# Editing a nanobody against Immunity protein 26

The target was Immunity protein 26 from Bacillota, or possibly one domain of it: MAKIIKYKIGDLFIVPLVDNLKGVGRVLNKNEDTILIELYKMKPITNILEFDYESVSNEKPIVIHWCYDDGIKKGIWEVFDNKPVLEEIEMPYFWYDDSGYKKYFISKGEWSSYRIKEDSIEIAKEDTNKYEPYGIGNEISERNRYIRRLCEKGLIN

The starting nanobody, numbered sequentially along its chain, was: QVQLQESGGGLVQAGGSLRLSCAASGSNVDLHLMGWYRQAPGKQRELVAVIRGRSTKYADSVKGRFTISRDNAKNTVYLQMDSLRPEDTAVYYCNALSSEDNAKFYWGQGTQVTVSS

In silico complex, binder last:
Amino acid sequence: MAKIIKYKIGDLFIVPLVDNLKGVGRVLNKNEDTILIELYKMKPITNILEFDYESVSNEKPIVIHWCYDDGIKKGIWEVFDNKPVLEEIEMPYFWYDDSGYKKYFISKGEWSSYRIKEDSIEIAKEDTNKYEPYGIGNEISERNRYIRRLCEKGLIN
Amino acid sequence: QVQLQESGGGLVQAGGSLRLSCAASGSNVDLHLMGWYRQAPGKQRELVAVIRGRSTKYADSVKGRFTISRDNAKNTVYLQMDSLRPEDTAVYYCNALSSEDNAKFYWGQGTQVTVSS
Repeated sequence: MAKIIKYKIGDLFIVPLVDNLKGVGRVLNKNEDTILIELYKMKPITNILEFDYESVSNEKPIVIHWCYDDGIKKGIWEVFDNKPVLEEIEMPYFWYDDSGYKKYFISKGEWSSYRIKEDSIEIAKEDTNKYEPYGIGNEISERNRYIRRLCEKGLIN
Repeated sequence: QVQLQESGGGLVQAGGSLRLSCAASGSNVDLHLMGWYRQAPGKQRELVAVIRGRSTKYADSVKGRFTISRDNAKNTVYLQMDSLRPEDTAVYYCNALSSEDNAKFYWGQGTQVTVSS
């Protein structure tokens, strides 16, 4: 119960969704107690033996996001395999608001907000819902994000 | 909500040093991404330094002279400014991202740094 589960880049992990349905994510990178994850675009499964890495990994992941590693360390996201990260990661755009100027932006990568003019594209406020927020999630918020994105794609109800 | 309070600004001769501090407070204080920006009169606010976990980045104009660091136990970020130049004169602002307020950056009120020749 109190054990801290170790993990490494490339680890595949189970994300419990609704009921007994499961999704799968992969650790792409790590910075202290935060991890960059991808969550696969897939029809949720009830048995991890149904997971076919080759078939889902060829599509763009439905979520790429930074989050705290507590989901793995506490065993909520069970690690079951490892696929080394040998590819360059194609980062999505993340949105943020610059409350000092009442403007909304999107940018890529870990450091995009530090050079707003060089790295960022201004967007309308209503367009922010097309992107994941710039920030760091946790196992609860990432699960909820995953469910929402899968539902938007018609992959769950 | 997160509140940020800068301190350590002041008047200093060129070639001197200052250390700025930014203390964060609030119920959702988890400040993995913090930074320092500055704004000189008539200019836009520009990045000086950012820290995220163990990673740091600096504007080219301050590399080798400024060092950003963080004390997580105190929810405080620091900016050590050495070899100061008159062009470093500006109001320095701390910013941070709260883990609970997705995509919203919080800003301090700023602290004045004035470098005389």

All structures and binding outcomes described here were computed rather than measured.

1. The first mutant combined Val50→Ala in CDR2 with Phe105→Tyr in CDR3. Val50 had rested against target Trp111 and Tyr114, and Phe105 against target Tyr96 and Tyr134. The pair weakened predicted affinity, and the starting nanobody remained the working design. No reliable binding arrangement emerged, so neither the smaller side chain nor the added hydroxyl could be blamed.

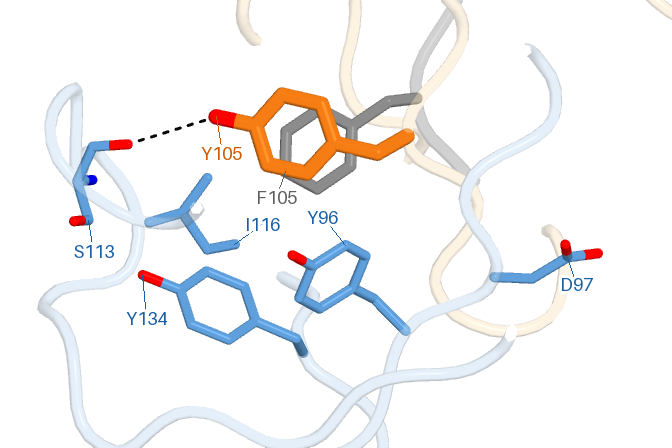
Phe105→Tyr is shown near target Tyr96 and Tyr134, with the old side chain gray, the new one orange and target residues blue. Here and below, any dashes link polar atoms that lie close in one sampled model; a bond that most other predictions lack is treated as absent in the text.

2. Leu97→Ile altered a CDR3 residue lying against target Tyr134 and Gly135. Modelled binding got worse, and leucine stayed. The mutant could not be placed with confidence; branching nearer the backbone may have fitted this surface poorly.

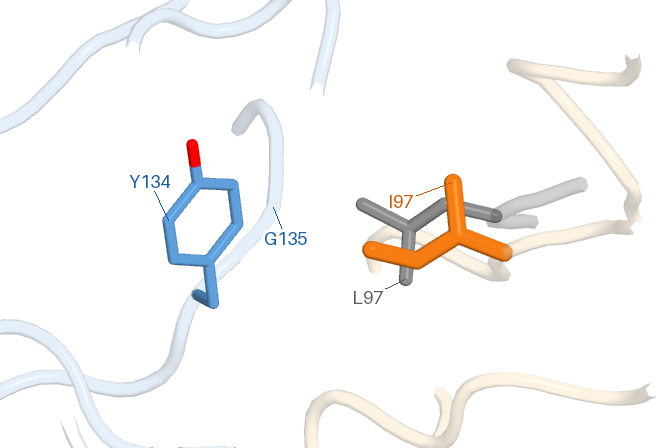
Leu97→Ile is shown beside target Tyr134 and Gly135.

3. Ser55→Ile in CDR2 accompanied Ala103→Pro in CDR3. Ser55 had hydrogen-bonded to target Asn31 and touched Trp111, while Ala103 lay against target Trp95, Tyr96 and Pro133. Predicted binding was enhanced, and both edits entered the working design. The nanobody shifted, bringing Ile55 against target Glu32 and Asp33 and binder Arg52 into a salt bridge with that aspartate. Pro103 kept a backbone hydrogen bond to target Asp97 and also reached Tyr134. Extra packing or a stiffer loop may have helped, though neither edit was tested alone.

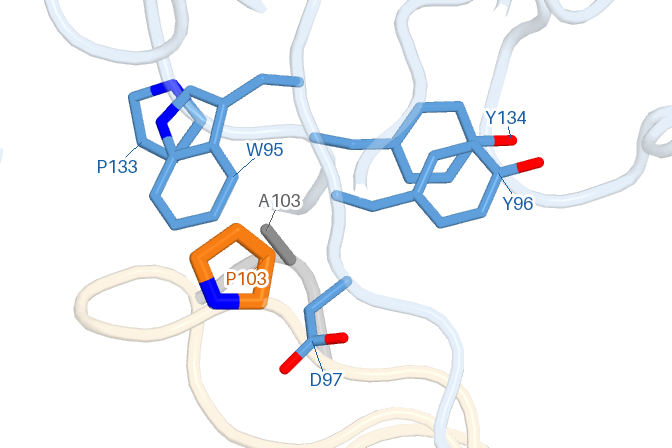
Ala103→Pro is shown among target Trp95, Tyr96, Asp97, Pro133 and Tyr134.

4. Arg52→Tyr and Lys57→Arg both lay in CDR2. Arg52 had paired with target Asp33, and Lys57 had hydrogen-bonded to target Asn31 and Ser112. Computed binding was roughly steady, and neither edit was kept. Tyr52 still touched target Trp111 and Ile136 but lost the salt bridge, while Arg57 formed one with target Glu110, perhaps in compensation.

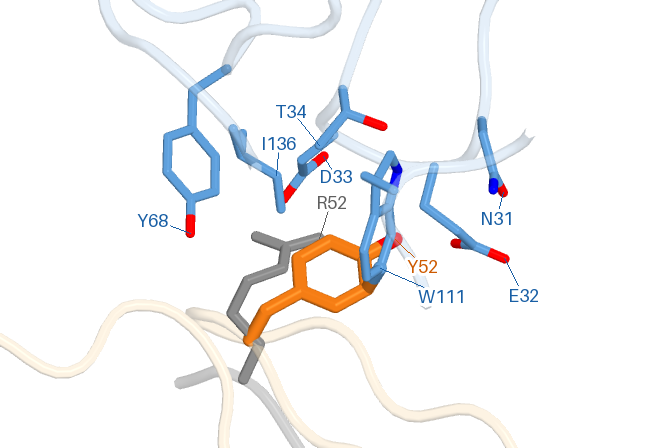
Arg52→Tyr is shown with target Asp33, Tyr68, Trp111 and Ile136.

5. His32→Glu replaced a CDR1 residue that only grazed target Tyr68 and Ile136. The mutant was predicted to be a far better binder and became the working design. Glu32 lay against target Tyr68 and hydrogen-bonded to it, suggesting that its carboxylate suited the tyrosine hydroxyl.

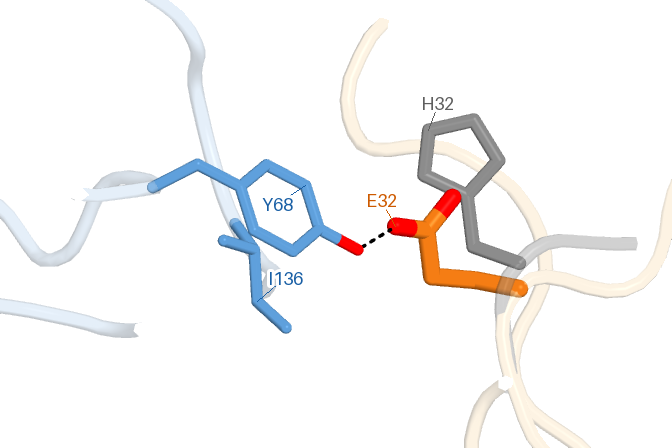
His32→Glu is shown near target Tyr68 and Ile136.

6. Glu100→Asp shortened a CDR3 side chain that ran along target Gly135 to Gly137, hydrogen-bonding to Ser141 and forming a salt bridge with Arg145. The edit greatly weakened predicted affinity and was dropped. Asp100 held no lasting contact, and framework hydrogen bonds to target Ser113 and Tyr114 disappeared. The same charge apparently could not make up for a shorter reach.

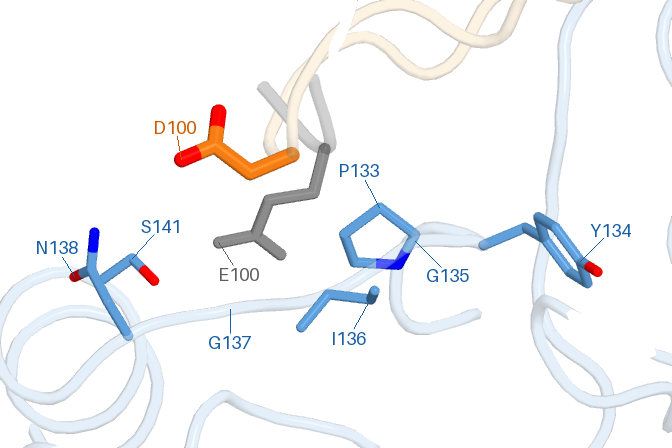
Glu100→Asp is shown with target Gly135, Ile136, Gly137 and Ser141.

7. Leu33→Ser in CDR1 came with Ser99→Asp in CDR3. Leu33 had touched target Trp111, whereas binder Ser99 had no consistent partner. Modelled binding got much worse, and both edits were discarded. Neither new residue engaged the target steadily. Lost hydrophobic packing was a plausible cause, but so was the added charge.

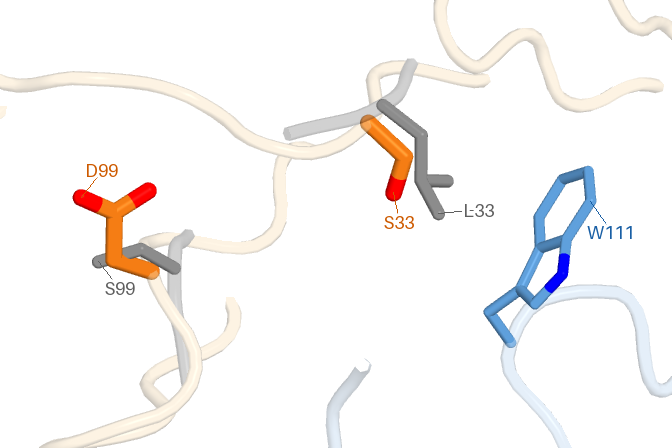
Leu33→Ser and Ser99→Asp are shown with target Trp111.

8. Pro103→Arg and Tyr106→Phe both altered CDR3. Pro103 had nestled among target Trp95, Tyr96, Pro133 and Tyr134, and Tyr106 had touched target Ser99. Predicted binding was sharply reduced, and the working design stood. No dependable complex emerged. A long, charged arginine may have fitted the aromatic patch badly, although its effect was not isolated.

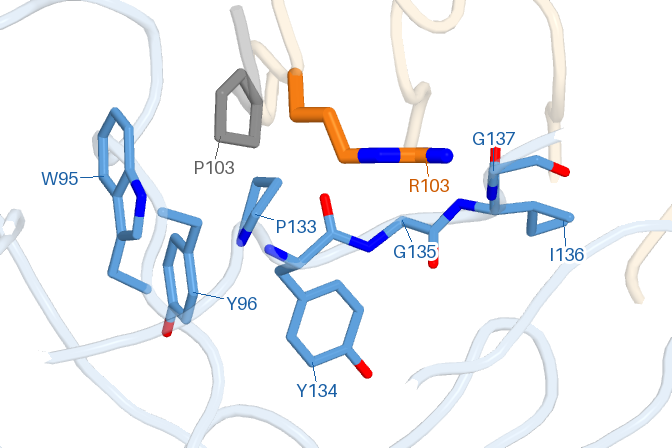
Pro103→Arg is overlaid on the working design's pose near target Trp95, Tyr96, Pro133 and Tyr134.

9. Glu32→Trp was paired with Lys57→His. Binder Glu32 had hydrogen-bonded to target Tyr68, and Lys57 to target Asn31. Computed binding was far weaker, and neither edit was retained. The nanobody moved, leaving Trp32 without a steady partner and His57 against target Tyr114. The loss of both hydrogen bonds probably contributed.

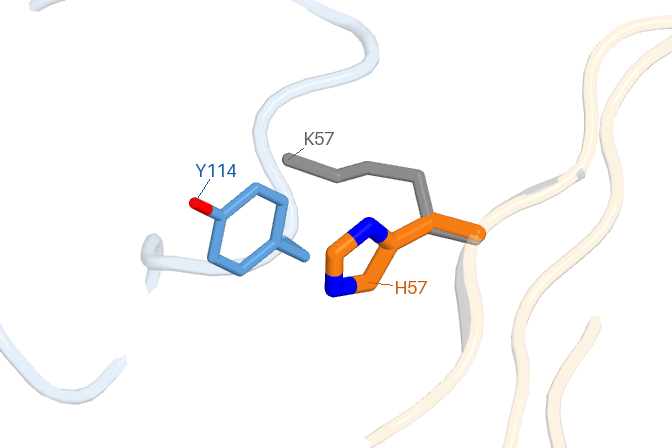
Lys57→His is shown beside target Tyr114, with the earlier binder overlaid on the new pose.

10. Phe105→Val and Tyr106→Pro changed neighboring CDR3 residues. Phe105 had packed against target Tyr96, Ile116 and Tyr134 while its backbone paired with Asp97 and Ser99; binder Tyr106 touched that serine. The mutant was predicted to be a much worse binder and was set aside. Its placement was uncertain, but removing an aromatic ring and introducing proline could have disrupted both packing and backbone pairing.

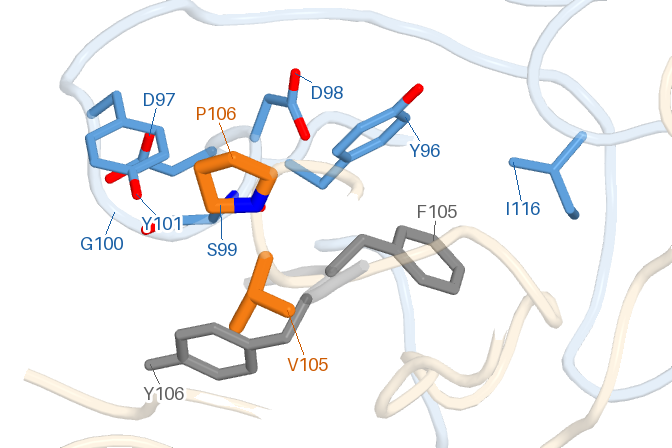
Phe105→Val and Tyr106→Pro are overlaid on the working design's pose near target Tyr96, Asp97, Ser99 and Ile116.

11. Asp101→Tyr and Asn102→Tyr replaced CDR3 residues that lacked stable target contacts. The pair improved predicted affinity and joined the working design. Tyr101 remained unengaged, but Tyr102 lay against target Trp95 and hydrogen-bonded to target Asp97 and Tyr104. Binder Lys104 also gained a salt bridge to target Asp97, and binder Trp107 a hydrogen bond to target Asp98. The loop seemed better seated, though the edits' contributions were not separated.

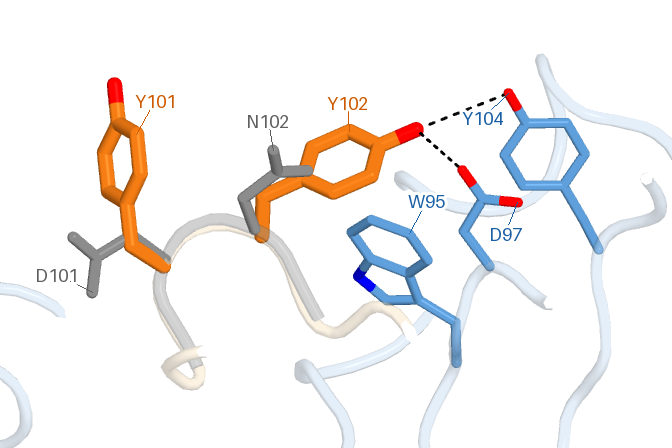
Asn102→Tyr and Asp101→Tyr are shown with target Trp95, Asp97 and Tyr104.

12. Glu100→Asp was tried in this new background, where Glu100 still bonded to target Ser141 and Arg145. Modelled binding got worse, and glutamate stayed. This time Asp100 kept the salt bridge, but it lost target Ser141 and Gly137 and sat near the like charge of target Glu142. Again, the shorter chain seemed unable to make all of glutamate's contacts.

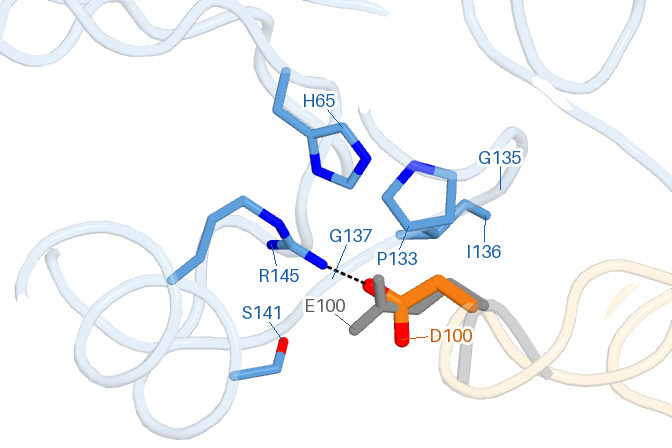
Glu100→Asp is shown with target Pro133, Ile136, Ser141 and Arg145.

13. Ala59→Glu in CDR2 accompanied Leu97→Val. Ala59 had brushed target Tyr114, and Leu97 had rested on target Tyr134. Following these edits, predicted binding was reduced, and both were dropped. Neither replacement held a steady contact. As with isoleucine, a β-branched residue may have been a poor substitute at 97, though Glu59 could also have mattered.

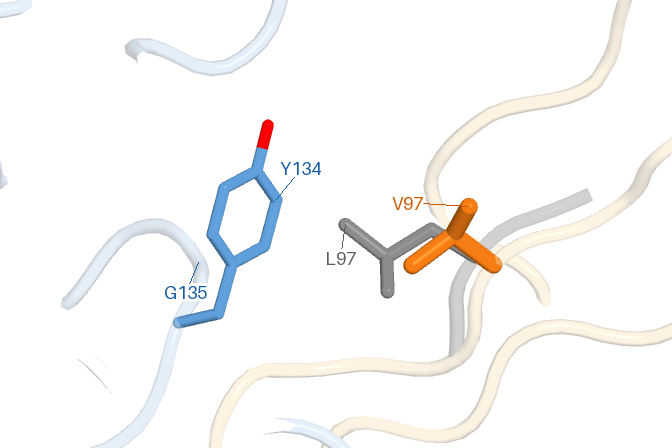
Leu97→Val is shown beside target Tyr134 and Gly135.

14. Phe105→Arg, made alone, replaced the ring lying against target Tyr96, Ile116 and Tyr134. Expected affinity was far lower, and phenylalanine stayed. No trustworthy arrangement was found to explain this, but the largely nonpolar site presumably preferred a nonpolar ring to a charge.

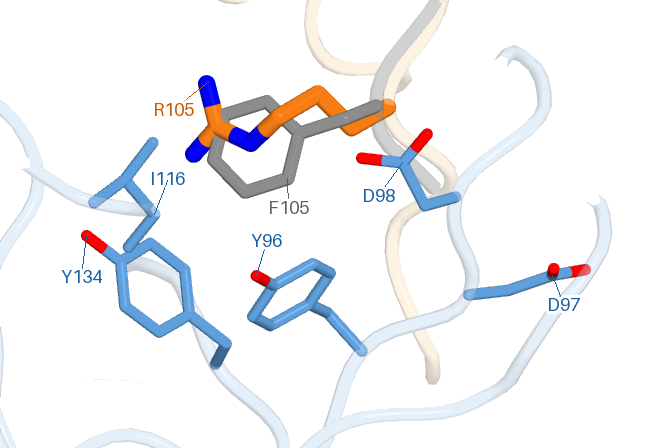
Phe105→Arg is overlaid on the working design's pose near target Tyr96, Ile116 and Tyr134.

15. Tyr102→Gly removed the side chain that met target Trp95, Asp97 and Tyr104. The mutant was computed to be a far worse binder and was not kept. Gly102 only skimmed target Trp95, and the hydrogen bonds were gone. This supported a role for Tyr102 itself, although glycine may also have loosened the loop.

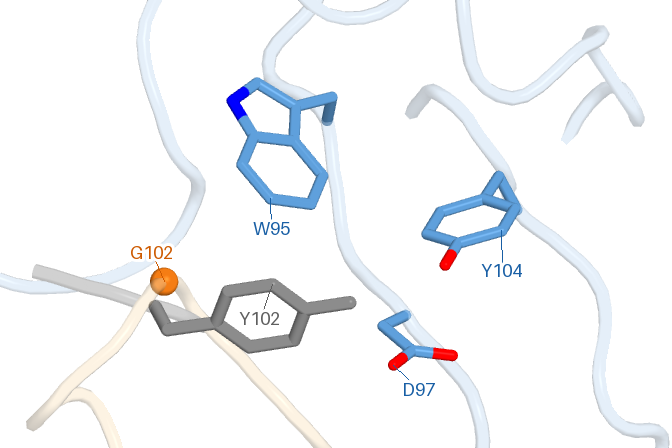
Tyr102→Gly is shown with target Trp95, Asp97 and Tyr104.

16. Ile55→Pro was combined with Tyr106→Phe. Ile55 had lain against target Glu32 and Asp33, while Tyr106 now scarcely reached target Ser99. The pair greatly weakened predicted affinity and was discarded. Phe106 behaved much like tyrosine, but Pro55 made no lasting contact. Proline may have distorted CDR2, though neither edit was isolated.

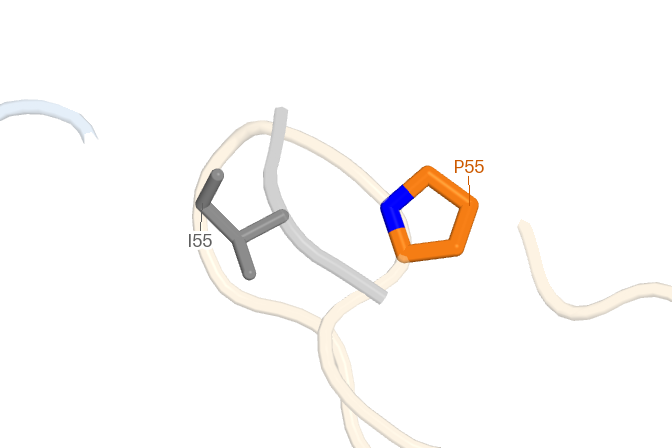
Ile55→Pro is shown with the earlier binder overlaid on the new pose and no target residue near enough to draw.

17. Glu100→Ile put a hydrophobic residue in place of the partner of target Ser141 and Arg145. Modelled binding got worse, and the working design was unchanged. Ile100 retained the packing along the target loop and added target His65, but lost both polar bonds, suggesting that packing alone could not replace them.

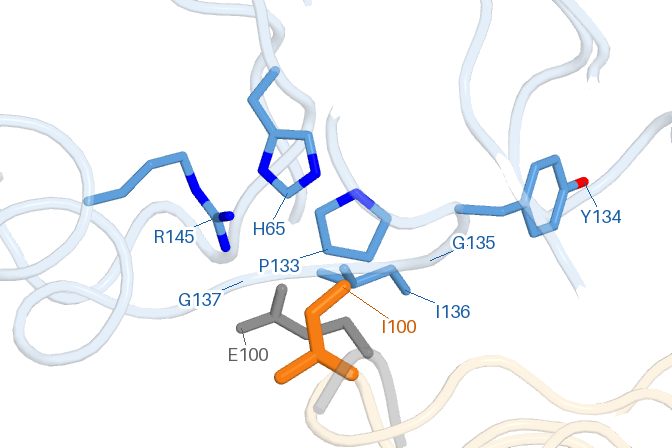
Glu100→Ile is shown with target His65, Pro133, Ile136 and Arg145.

The best design was mutant 11, carrying His32→Glu, Ser55→Ile, Asp101→Tyr, Asn102→Tyr and Ala103→Pro. Its interface was confidently modelled, and its predicted binding far exceeded that of the starting nanobody.

Its sequence was: QVQLQESGGGLVQAGGSLRLSCAASGSNVDLELMGWYRQAPGKQRELVAVIRGRITKYADSVKGRFTISRDNAKNTVYLQMDSLRPEDTAVYYCNALSSEYYPKFYWGQGTQVTVSS

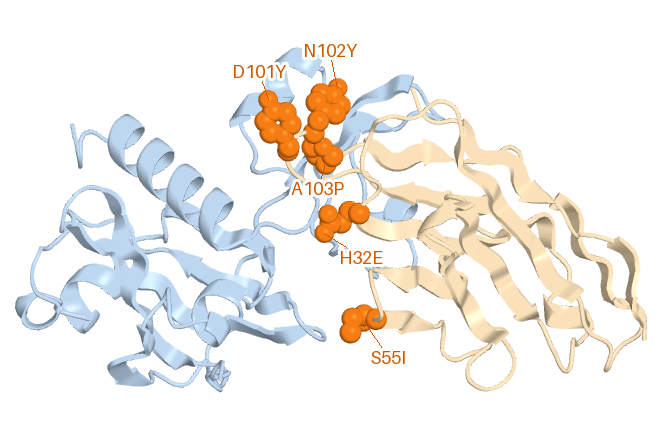
The whole final complex is shown with the target pale blue, the binder pale orange and the side chains that differ from the start as orange spheres.

Against this target, the predictions favored a CDR3 with its backbone paired to target Asp97 and Ser99 and its side chains covering target Trp95, Tyr96 and Tyr134. On the binder, that meant leucine at 97, a hydrogen-bonding aromatic at 102, a compact residue such as proline at 103, and phenylalanine at 105. They also favored glutamate at 100, long enough to reach both target Ser141 and Arg145, and glutamate at 32, facing target Tyr68.

Elsewhere, the preferred model placed hydrophobic binder Leu33 and Val50 against target Trp111, binder Arg52 and Ile55 beside target Asp33, and framework Tyr37, Glu46 and Leu47 along target Ser113 and Tyr114, although none of these binder positions was tested singly. The predictions disfavored shortening or neutralizing Glu100, stripping Tyr102 to glycine, placing arginine at 105 and introducing β-branching at 97.